# Exploring a minibinder interface, swap by swap

The target is a winged helix-turn-helix transcriptional regulator from Rhodospirillales.

Target sequence: MSTSKKIMSDILDETGGCVCLNLRGAARAVTQFYDGILKPSGLKVTQFSVLAAVATEGLASMTTISKTLVMDRTTLTRNLKPLFDRGLVKEGKNGADRRQRQISLTREGQAALSKALPLWEEAQKQFLSGIGYARWQGMLRLLNETIKLSN

Starting minibinder: MYFFAMFIAQLALRRMDDGVSVEEIVDKLEAALRSAAKIFDLDVIDEEDLKEFRKALRKGLSKASGDEFPDVAAEIARRFLRKLERRQNQ

Co-folded model of the target and the binder:
């Protein structure tokens, strides 16, 4: 490492001690990477993730989706709006709790998710080939611990 | 298919509360796999495969502590999905 890079690395270590700054930067960078690969599908990775979370429930409450995606209610509502506008999700009937919205995929939402799937698999393959599967598994454990500590 | 199925399994596990029983984990993972199968247009998952999957989960999770449950469940799901992928490719 050249002397200039070592000095810059030391400065970044001192400013990079902030957990929040580093996690937000990493998340933004990875999101842009996935969005680029997903572009032909017409879905951003966050939209893909929302559709996938709904799909795993079949009929999902806002509370369940929020917990699954670690996303507050206001942010989830904003992410859902374009999916409703495009007809990819719909509100289901809930006779047991009319105040709690239930959300499911439409046939168009299932098709959009299925169309995006091979692109998402490609993004996963590229990223995991770069970082290494074992290192990703270790990182994922730390990310899950980070989420737990922040509750 | 493999990466997405692992993603689905992790989503199902993430929404579980602490202290959830092994049986609840088994039920949630099976439901998630059934839901994902519709997306893959997979109608070849039969009840014998699901019985084997549930049995493997119960056995693996009964030997693990609660904090090991996500990793143990993910490995068992990975094995099951690889078995199905091989069968579908025959």
């Amino acid at each position: 490492m050249s002397t200039s890079k070592k000095i810059m690395s030391d400065i970044l270590d001192e400013t990079g001690g902030c957990v929040c700054l580093n996690l937000r930067g990493a998340a933004r960078a990875v999101t842009q990477f996935y969005d680029g690969i997903l572009k032909p599908s017409g879905l951003k990775v966050t939209q893909f993730s929302v559709l996938a979370a709904v799909a795993t429930e079949g009929l999902a409450s806002m509370t369940t989706i929020s917990k699954t995606l670690v996303m507050d209610r206001t942010t989830l509502t904003r992410n859902l709006k374009p999916l409703f506008d495009r007809g990819l999700v719909k509100e289901g009937k809930n006779g047991a709790d009319r105040r709690q919205r239930q959300i499911s995929l439409t046939r168009e939402g299932q098709a959009a998710l299925s169309k995006a799937l091979p692109l998402w698999e490609e993004a996963q393959k590229q990223f995991l080939s770069g970082i290494g599967y074992a290192r990703w598994q270790g990182m994922l454990r730390l990310l899950n611990e980070t989420i737990k500590l922040s509750n | 298919m493999y990466f997405f199925a692992m993603f689905i399994a992790q989503l199902a596990l993430r929404r579980m509360d602490d202290g959830v029983s092994v049986e609840e984990i088994v039920d949630k993972l099976e439901a998630a796999l059934r839901s994902a199968a519709k997306i893959f247009d997979l109608d070849v998952i039969d009840e014998e495969d699901l019985k084997e999957f549930r049995k493997a989960l119960r056995k693996g999770l009964s030997k693990a502590s609660g904090d090991e449950f996500p990793d143990v469940a993910a490995e068992i799901a990975r094995r099951f999905l690889r078995k199905l992928e091989r069968r579908q490719n025959q």

All structures here are computer models, and every binding outcome is predicted from them rather than measured.

## Step 1: Met1→Pro/Arg15→Ala

The Met1→Pro/Arg15→Ala variant is predicted to bind the target more avidly than the starting design. It becomes the parent, the best design so far, on which further swaps are made.

Pro1 loses methionine's backbone hydrogen bond to target Glu121. In the binder's first helix, Ala15 gives up arginine's hydrogen bond to target Thr56 and salt bridge with Glu57. Binder Lys28 now pairs with Glu57, and Met16 makes a backbone hydrogen bond to target Lys67. These replacements may offset the losses, though neither swap can be credited alone.

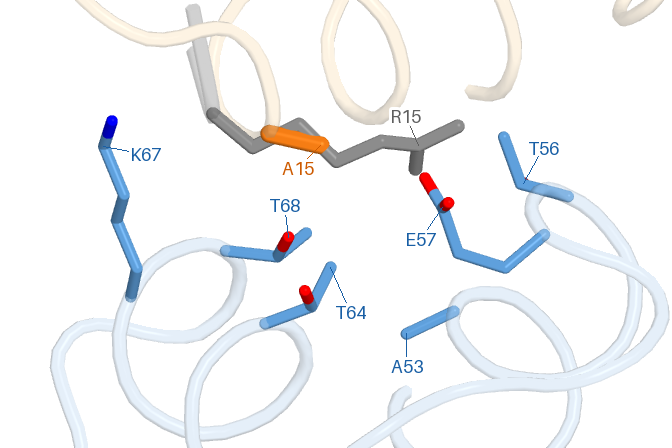
Arg15→Ala near target Thr56, Glu57, Thr64, Lys67 and Thr68, with the old side chain gray, the new one orange and target residues blue. Each close-up shows one of several predicted models, with close polar atoms joined by dashes; the description keeps to bonds found in a majority of the models.

## Step 2: Leu11→Tyr/Ile39→Met

With Leu11→Tyr/Ile39→Met, predicted binding weakens, so the parent stays.

Leu11, in the first helix, rests against target Ala52, Ala53, Thr56 and Thr68. Tyrosine gains a hydrogen bond to Ser49 but leaves Ala52 and Thr56. In the second helix, Met39 trades target Ala55 for Leu113. Binder Phe4 and Met16 also lose their backbone hydrogen bonds, hinting that the new side chains disturb the fit.

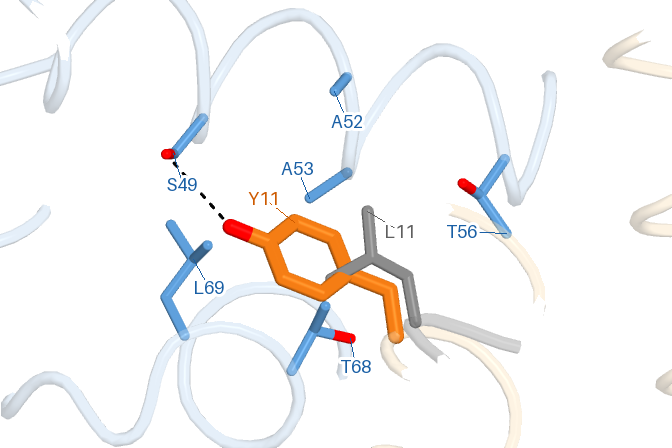
Leu11→Tyr among target Ser49, Ala52, Ala53, Thr56, Thr68 and Leu69.

## Step 3: Phe4→Tyr/Arg14→Trp

Relative to the parent, Phe4→Tyr/Arg14→Trp is expected to be severely detrimental to binding, and it is dropped.

Binder Phe4 sits in a hydrophobic patch formed by target Phe48, Ala52, Leu117 and Trp120. Tyrosine retains only Leu117, perhaps because its hydroxyl is hard to accommodate there. Farther along the helix, Trp14 still meets target Thr68 but lacks arginine's hydrogen bond to Asn144.

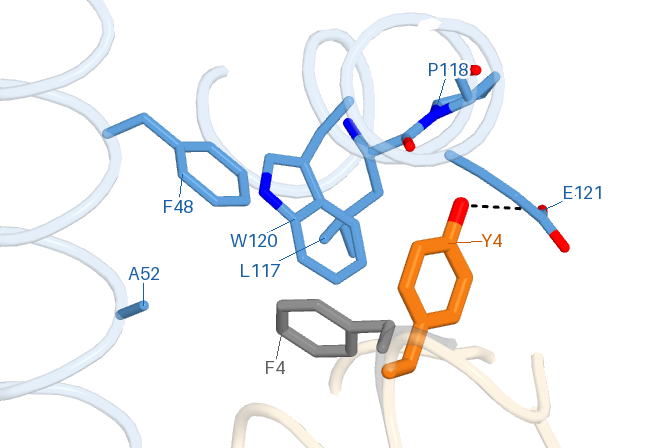
Phe4→Tyr beside target Phe48, Ala52, Leu117 and Trp120.

## Step 4: Phe4→Ala/Ile8→Met

The Phe4→Ala/Ile8→Met variant is predicted to leave this binder about as able to bind the target, and the parent is kept.

Ala4 stays against target Leu117 and Trp120 but cannot reach Phe48 or Ala52. One turn along, Ile8 only grazes the target, whereas the longer Met8 lies against Ala55 and Thr56. One swap may compensate for the other; either way, a ring at position 4 is not indispensable.

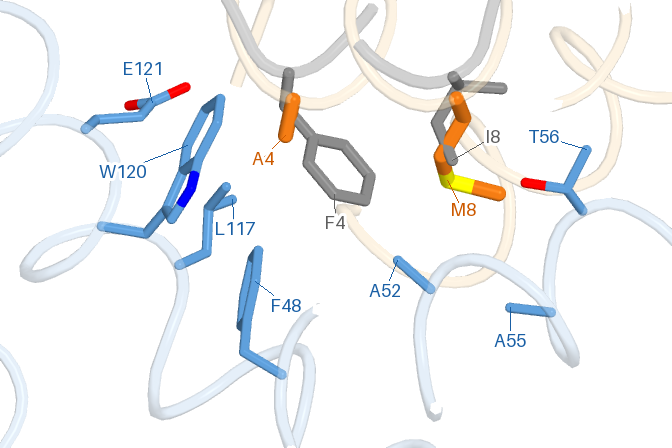
Phe4→Ala/Ile8→Met with target Phe48, Ala52, Ala55, Thr56, Leu117 and Trp120.

## Step 5: Ile8→Gln/Arg14→Leu

The Ile8→Gln/Arg14→Leu variant is expected to bind less avidly than the parent and is set aside.

Gln8 adds a hydrogen bond to target Thr56, while Leu14 keeps contact with target Thr68 but cannot hydrogen-bond to Asn144. A new polar contact need not be a net gain, since the groups involved must first shed water. Either swap could be responsible.

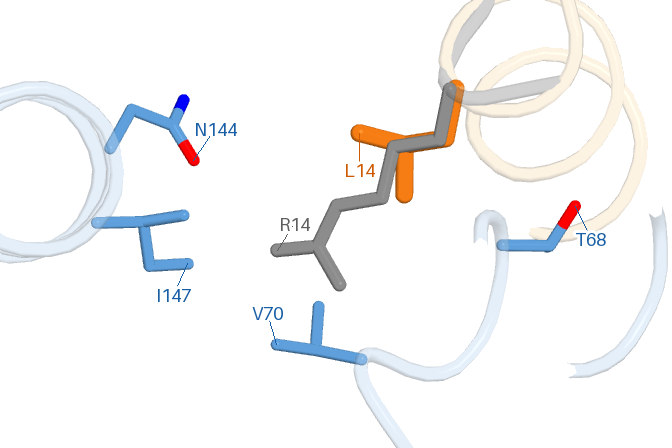
Arg14→Leu near target Thr68, Val70, Asn144 and Ile147.

## Step 6: Tyr2→Glu

With Tyr2→Glu, predicted binding holds steady, and the parent is unchanged.

In the binder's N-terminal loop, both side chains merely brush target Glu121. Elsewhere, binder Asp71 gains a salt bridge with target Arg141, while Phe40 loses some packing. Position 2 seems peripheral enough to tolerate very different chemistry.

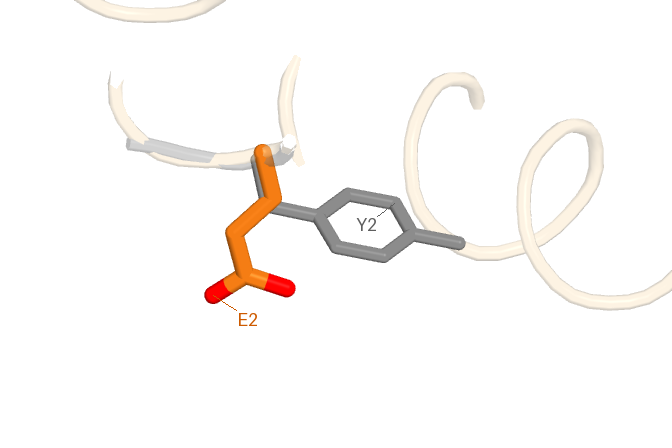
Tyr2→Glu, with no target residue close enough to be drawn.

## Step 7: Arg14→Trp

On its own, Arg14→Trp is predicted to be detrimental to binding, so the parent keeps arginine.

This time tryptophan preserves both the contact with target Thr68 and the hydrogen bond to Asn144. The losses lie elsewhere, at binder Phe3, Phe4 and Leu11, so the rigid ring may unsettle the helix. The predicted penalty is smaller than in step 3, suggesting that Phe4→Tyr added harm there.

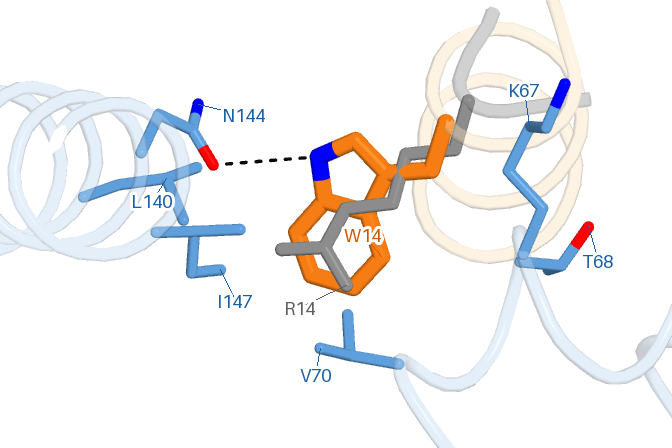
Arg14→Trp near target Lys67, Thr68, Val70 and Asn144.

## Step 8: Tyr2→Glu/Ala36→Val

The Tyr2→Glu/Ala36→Val variant is expected to leave this binder better able to bind the target, and it becomes the parent.

Ala36, in the second helix, has no lasting target contact; valine just reaches target Ala55 and Thr56. Binder Met6 also gains contact with target Tyr133. Because Tyr2→Glu alone was neutral, valine probably makes the difference, at least alongside Glu2. It may fill a small gap, although such light contact is an incomplete explanation.

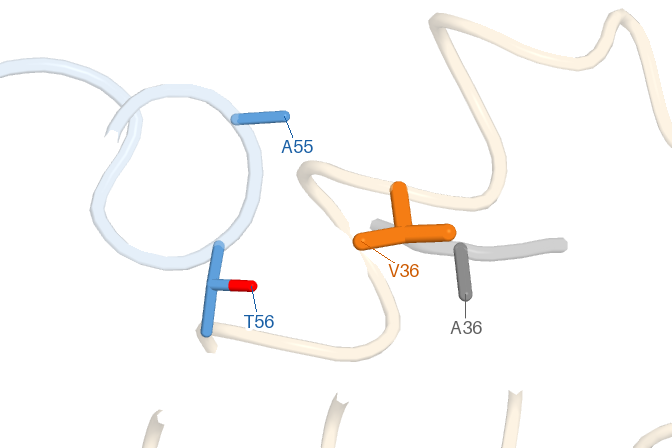
Ala36→Val next to target Ala55 and Thr56.

## Step 9: Pro1→Lys/Leu11→Lys

The Pro1→Lys/Leu11→Lys variant is predicted to bind far less avidly than the parent and is discarded.

Modeling yields no reliable placement for this binder, so new contacts cannot be read. Pro1 only skims target Glu121, but Leu11 nestles against Ala52, Thr56 and Thr68. Burying a charge on that uncharged surface is a plausible cause, though the swaps are not separated.

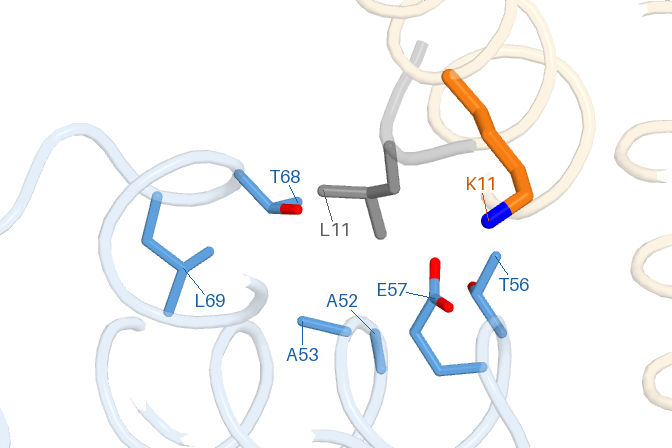
Leu11→Lys, with the variant laid onto the parent's pose, near target Ala52, Thr56 and Thr68.

## Step 10: Phe7→Ile/Gln10→Tyr/Val36→Met

With Phe7→Ile/Gln10→Tyr/Val36→Met, predicted binding weakens sharply, and the parent stands.

Phe7, in the first helix, covers target Phe48, Ser49, Ala52 and Trp120; isoleucine leaves them and only grazes Thr56. Tyr10 hydrogen-bonds to the backbone of target Thr68, and Met36 presses against Ala55 and Thr56. The binder shifts, however, pulling its Phe3 off target Glu121, Gln124 and Lys125. Losing the Phe7 ring may remove an anchor, but the two larger side chains could also force the move.

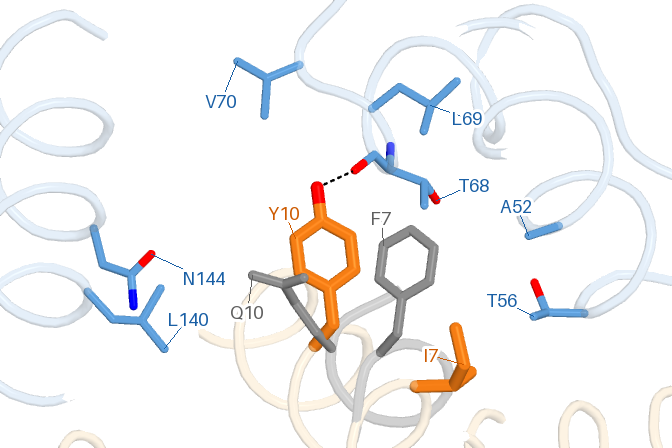
Phe7→Ile/Gln10→Tyr near target Ala52, Thr56, Thr68 and Leu140.

## Step 11: Phe3→Trp/Phe4→Gln/Ala12→Arg

Phe3→Trp/Phe4→Gln/Ala12→Arg is expected to be strongly detrimental to binding and is not carried forward.

No dependable bound arrangement emerges. In the parent, Phe3 and Phe4 flank target Trp120, and Ala12 lies close to Thr56. The swaps enlarge one ring, put a polar amide in a hydrophobic patch and add a long charged chain. Any of these could spoil the fit.

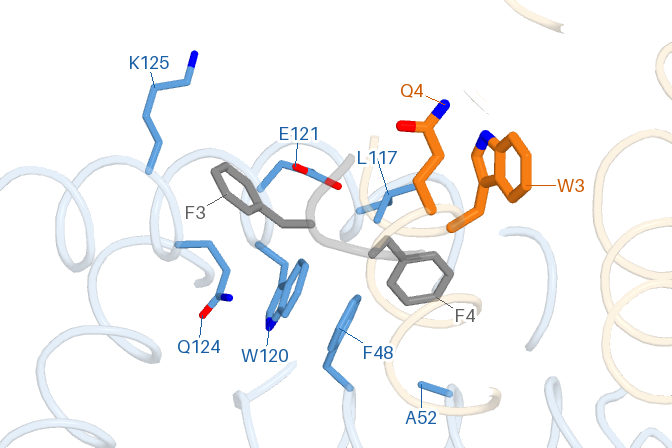
Phe3→Trp/Phe4→Gln, with the variant laid onto the parent's pose, near target Phe48, Leu117, Trp120 and Glu121.

## Step 12: Leu11→Ile/Phe40→Leu

The Leu11→Ile/Phe40→Leu variant is predicted to leave this binder less able to bind the target, so the parent remains.

Ile11 meets target Thr56 and Glu57, abandoning leucine's contacts with Ala52 and Thr68. In the second helix, Phe40 lies against target Ser114 and Leu117, while leucine scarcely reaches Leu117. The binder changes position too. Both swaps preserve hydrophobicity, so shape and reach probably matter at one or both sites.

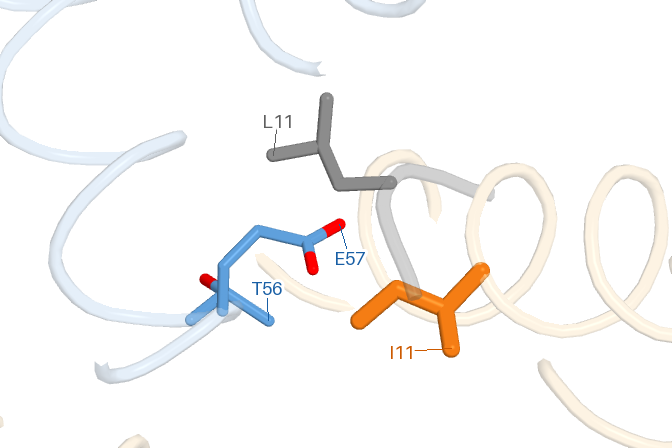
Leu11→Ile near target Thr56 and Glu57, with the old binder laid onto the new pose.

## Step 13: Glu2→Asp/Phe3→Ala

The Glu2→Asp/Phe3→Ala variant is expected to bind less avidly than the parent and is rejected.

Binder Phe3 stretches along a target helix, touching Trp120, Glu121, Gln124, Lys125 and Leu128. Alanine keeps only Trp120. Asp2 loses just a faint contact with Glu121, so the missing ring is the likelier cause.

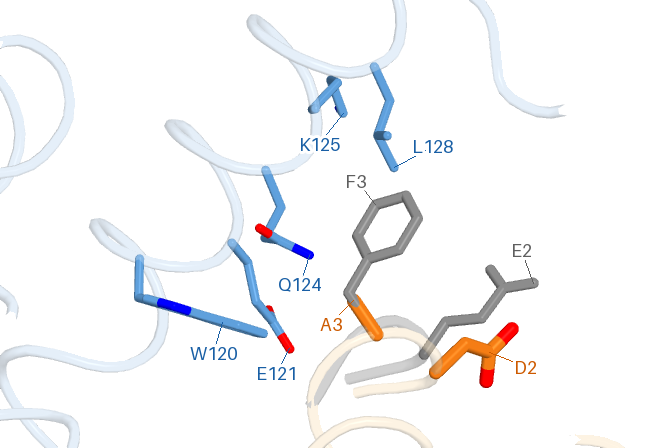
Glu2→Asp/Phe3→Ala beside target Trp120, Glu121, Gln124, Lys125 and Leu128.

## Step 14: Pro1→Leu/Ala32→Ile

With Pro1→Leu/Ala32→Ile, predicted binding falls steeply, and the parent is retained.

Leu1 makes a backbone hydrogen bond to target Glu121 that proline lacks. In the second helix, Ile32 presses on target Thr56, which alanine only skims. Meanwhile, binder Leu11 loses Thr56, and Ser35 loses its hydrogen bond to the backbone of target Ala55. Crowding is possible, but the contacts do not fully explain so large a drop.

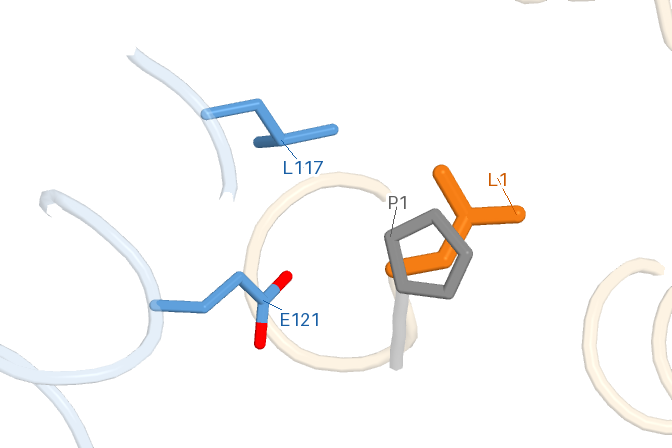
Pro1→Leu near target Leu117 and Glu121.

## Step 15: Phe3→Trp

Relative to the parent, Phe3→Trp alone is predicted to be highly detrimental to binding, and it is not adopted.

Tryptophan contacts target Leu117 and Trp120 but leaves Glu121, Gln124, Lys125 and Leu128. The binder shifts, and its Phe4 comes away from target Phe48, Ala52 and Leu117. The double ring seems too bulky for phenylalanine's seat, which could also account for step 11.

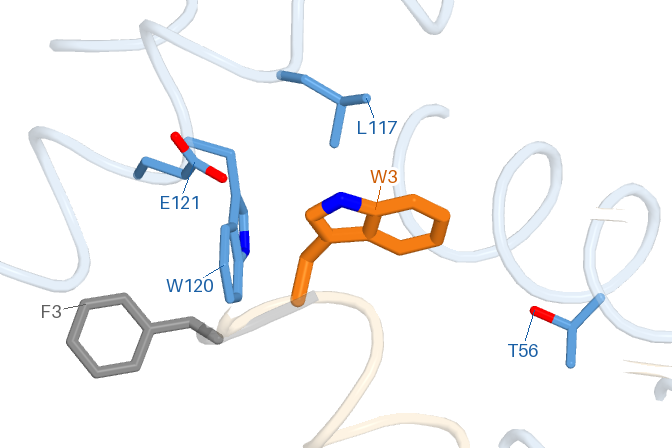
Phe3→Trp near target Leu117, Trp120 and Glu121, with the old binder laid onto the new pose.

## Step 16: Phe3→Tyr/Ser35→Asn/Ala77→Leu

The Phe3→Tyr/Ser35→Asn/Ala77→Leu variant is expected to leave this binder better able to bind the target, making it the new parent.

Tyr3 keeps all of phenylalanine's contacts, and both it and binder Glu2 gain backbone hydrogen bonds to target Glu121. The partly polar surroundings may suit a hydroxyl. In the second helix, Asn35 exchanges serine's hydrogen bond to the backbone of target Ala55 for bonds to the backbones of Thr56 and Glu57. Position 77, in the fourth helix, has no steady target contact before or after. Each swap's share is unknown.

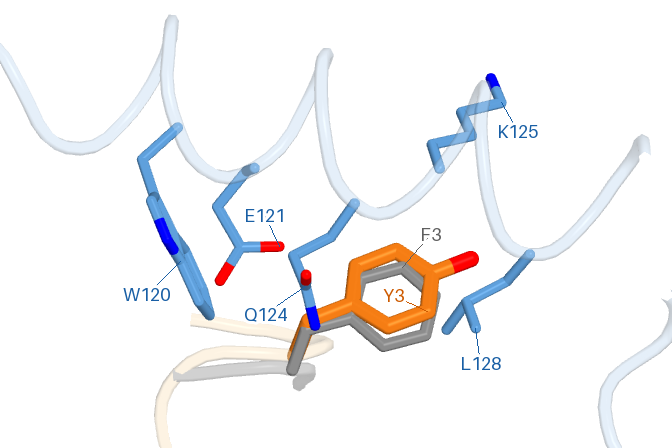
Phe3→Tyr against target Trp120, Glu121, Gln124, Lys125 and Leu128.

## Step 17: Ile39→Ala

The Ile39→Ala variant is predicted to bind more avidly than the parent and takes its place.

Isoleucine leans on target Ala55, whereas alanine only brushes Ala55, Leu105 and Gln110. Its neighbors gain: binder Asn35 now lies against target Glu57, and Phe40 against Leu113. Trimming the side chain probably lets the second helix settle closer, consistent with the longer Met39 appearing in a variant predicted to be weaker.

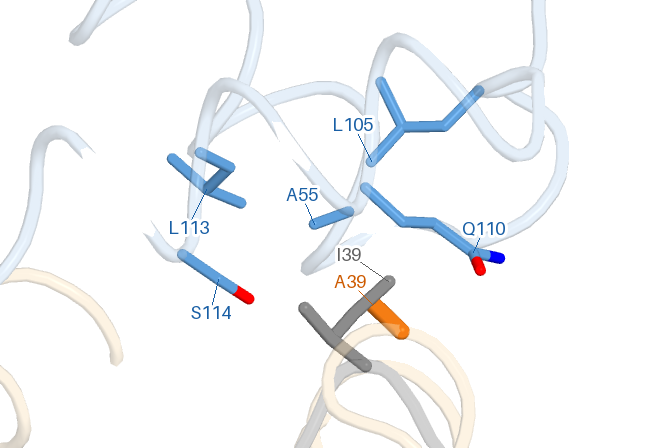
Ile39→Ala near target Ala55, Leu105, Gln110, Leu113 and Ser114.

## Step 18: Pro70→Val

With Pro70→Val, predicted binding is essentially unchanged, so the parent keeps proline.

Neither residue at this fourth-helix position makes lasting contact with the target, which probably explains why the swap matters so little.

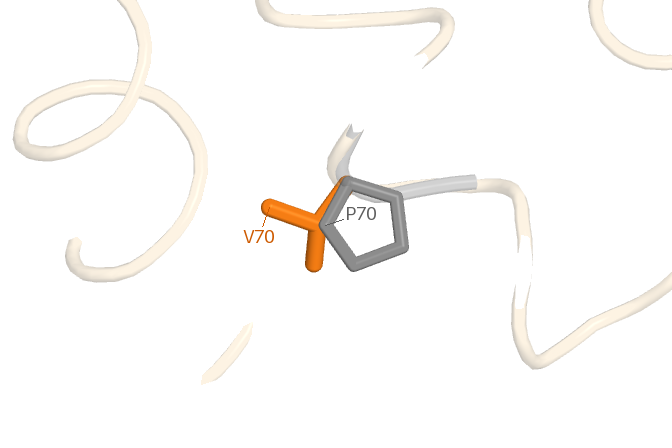
Pro70→Val, with no target residue near enough to be shown.

## The resulting design

The best design comes from step 17 and carries Met1→Pro/Tyr2→Glu/Phe3→Tyr/Arg15→Ala/Ser35→Asn/Ala36→Val/Ile39→Ala/Ala77→Leu. It is predicted to bind far better than the starting design, and its interface is modeled with confidence.

Final sequence: PEYFAMFIAQLALRAMDDGVSVEEIVDKLEAALRNVAKAFDLDVIDEEDLKEFRKALRKGLSKASGDEFPDVAAEILRRFLRKLERRQNQ

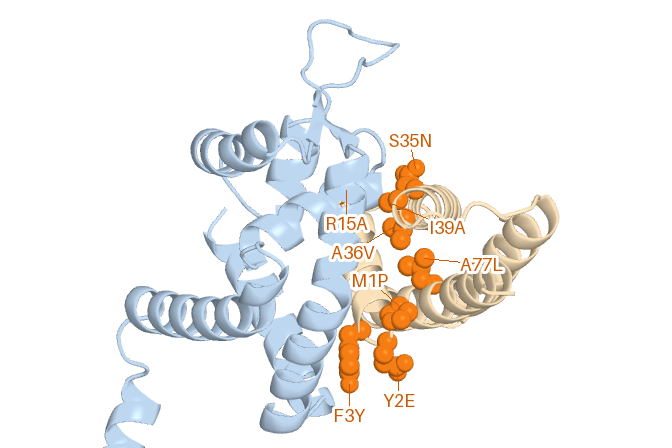
The whole final complex, with the target pale blue, the binder pale orange and side chains that differ from the start as orange spheres.

## What this target wants from a binder

The predictions favor a first helix that lays Tyr3, Phe4 and Phe7 around target Trp120, with the two phenylalanines also covering Phe48 and Ala52. Position 3 suits a single aromatic ring. Position 4 suits phenylalanine, although alanine is tolerated alongside Met8. Leucine at 11, against target Ala52 and Ala53, and arginine at 14, hydrogen-bonded to Thr68 and Asn144, are worth keeping, though most alternatives were tested together with other swaps.

On the second helix, the models favor modest valine at 36, small alanine at 39 and phenylalanine at 40, which spans target Leu113, Ser114 and Leu117. Asn35 supplies hydrogen bonds to the target backbone. Around the rim, binder Asp17, Lys28 and Asp41 complement target Lys67, Glu57 and Arg107, respectively.

The predictions argue most directly against tryptophan at 3 or 14 and the larger isoleucine at 39. From combined swaps, they also caution against polar groups at 4, charge or altered shape at 11, smaller side chains at 3, 7 or 40, and added bulk at 32. Overall, they favor preserving the seating of the aromatic cluster over adding a contact that disturbs it.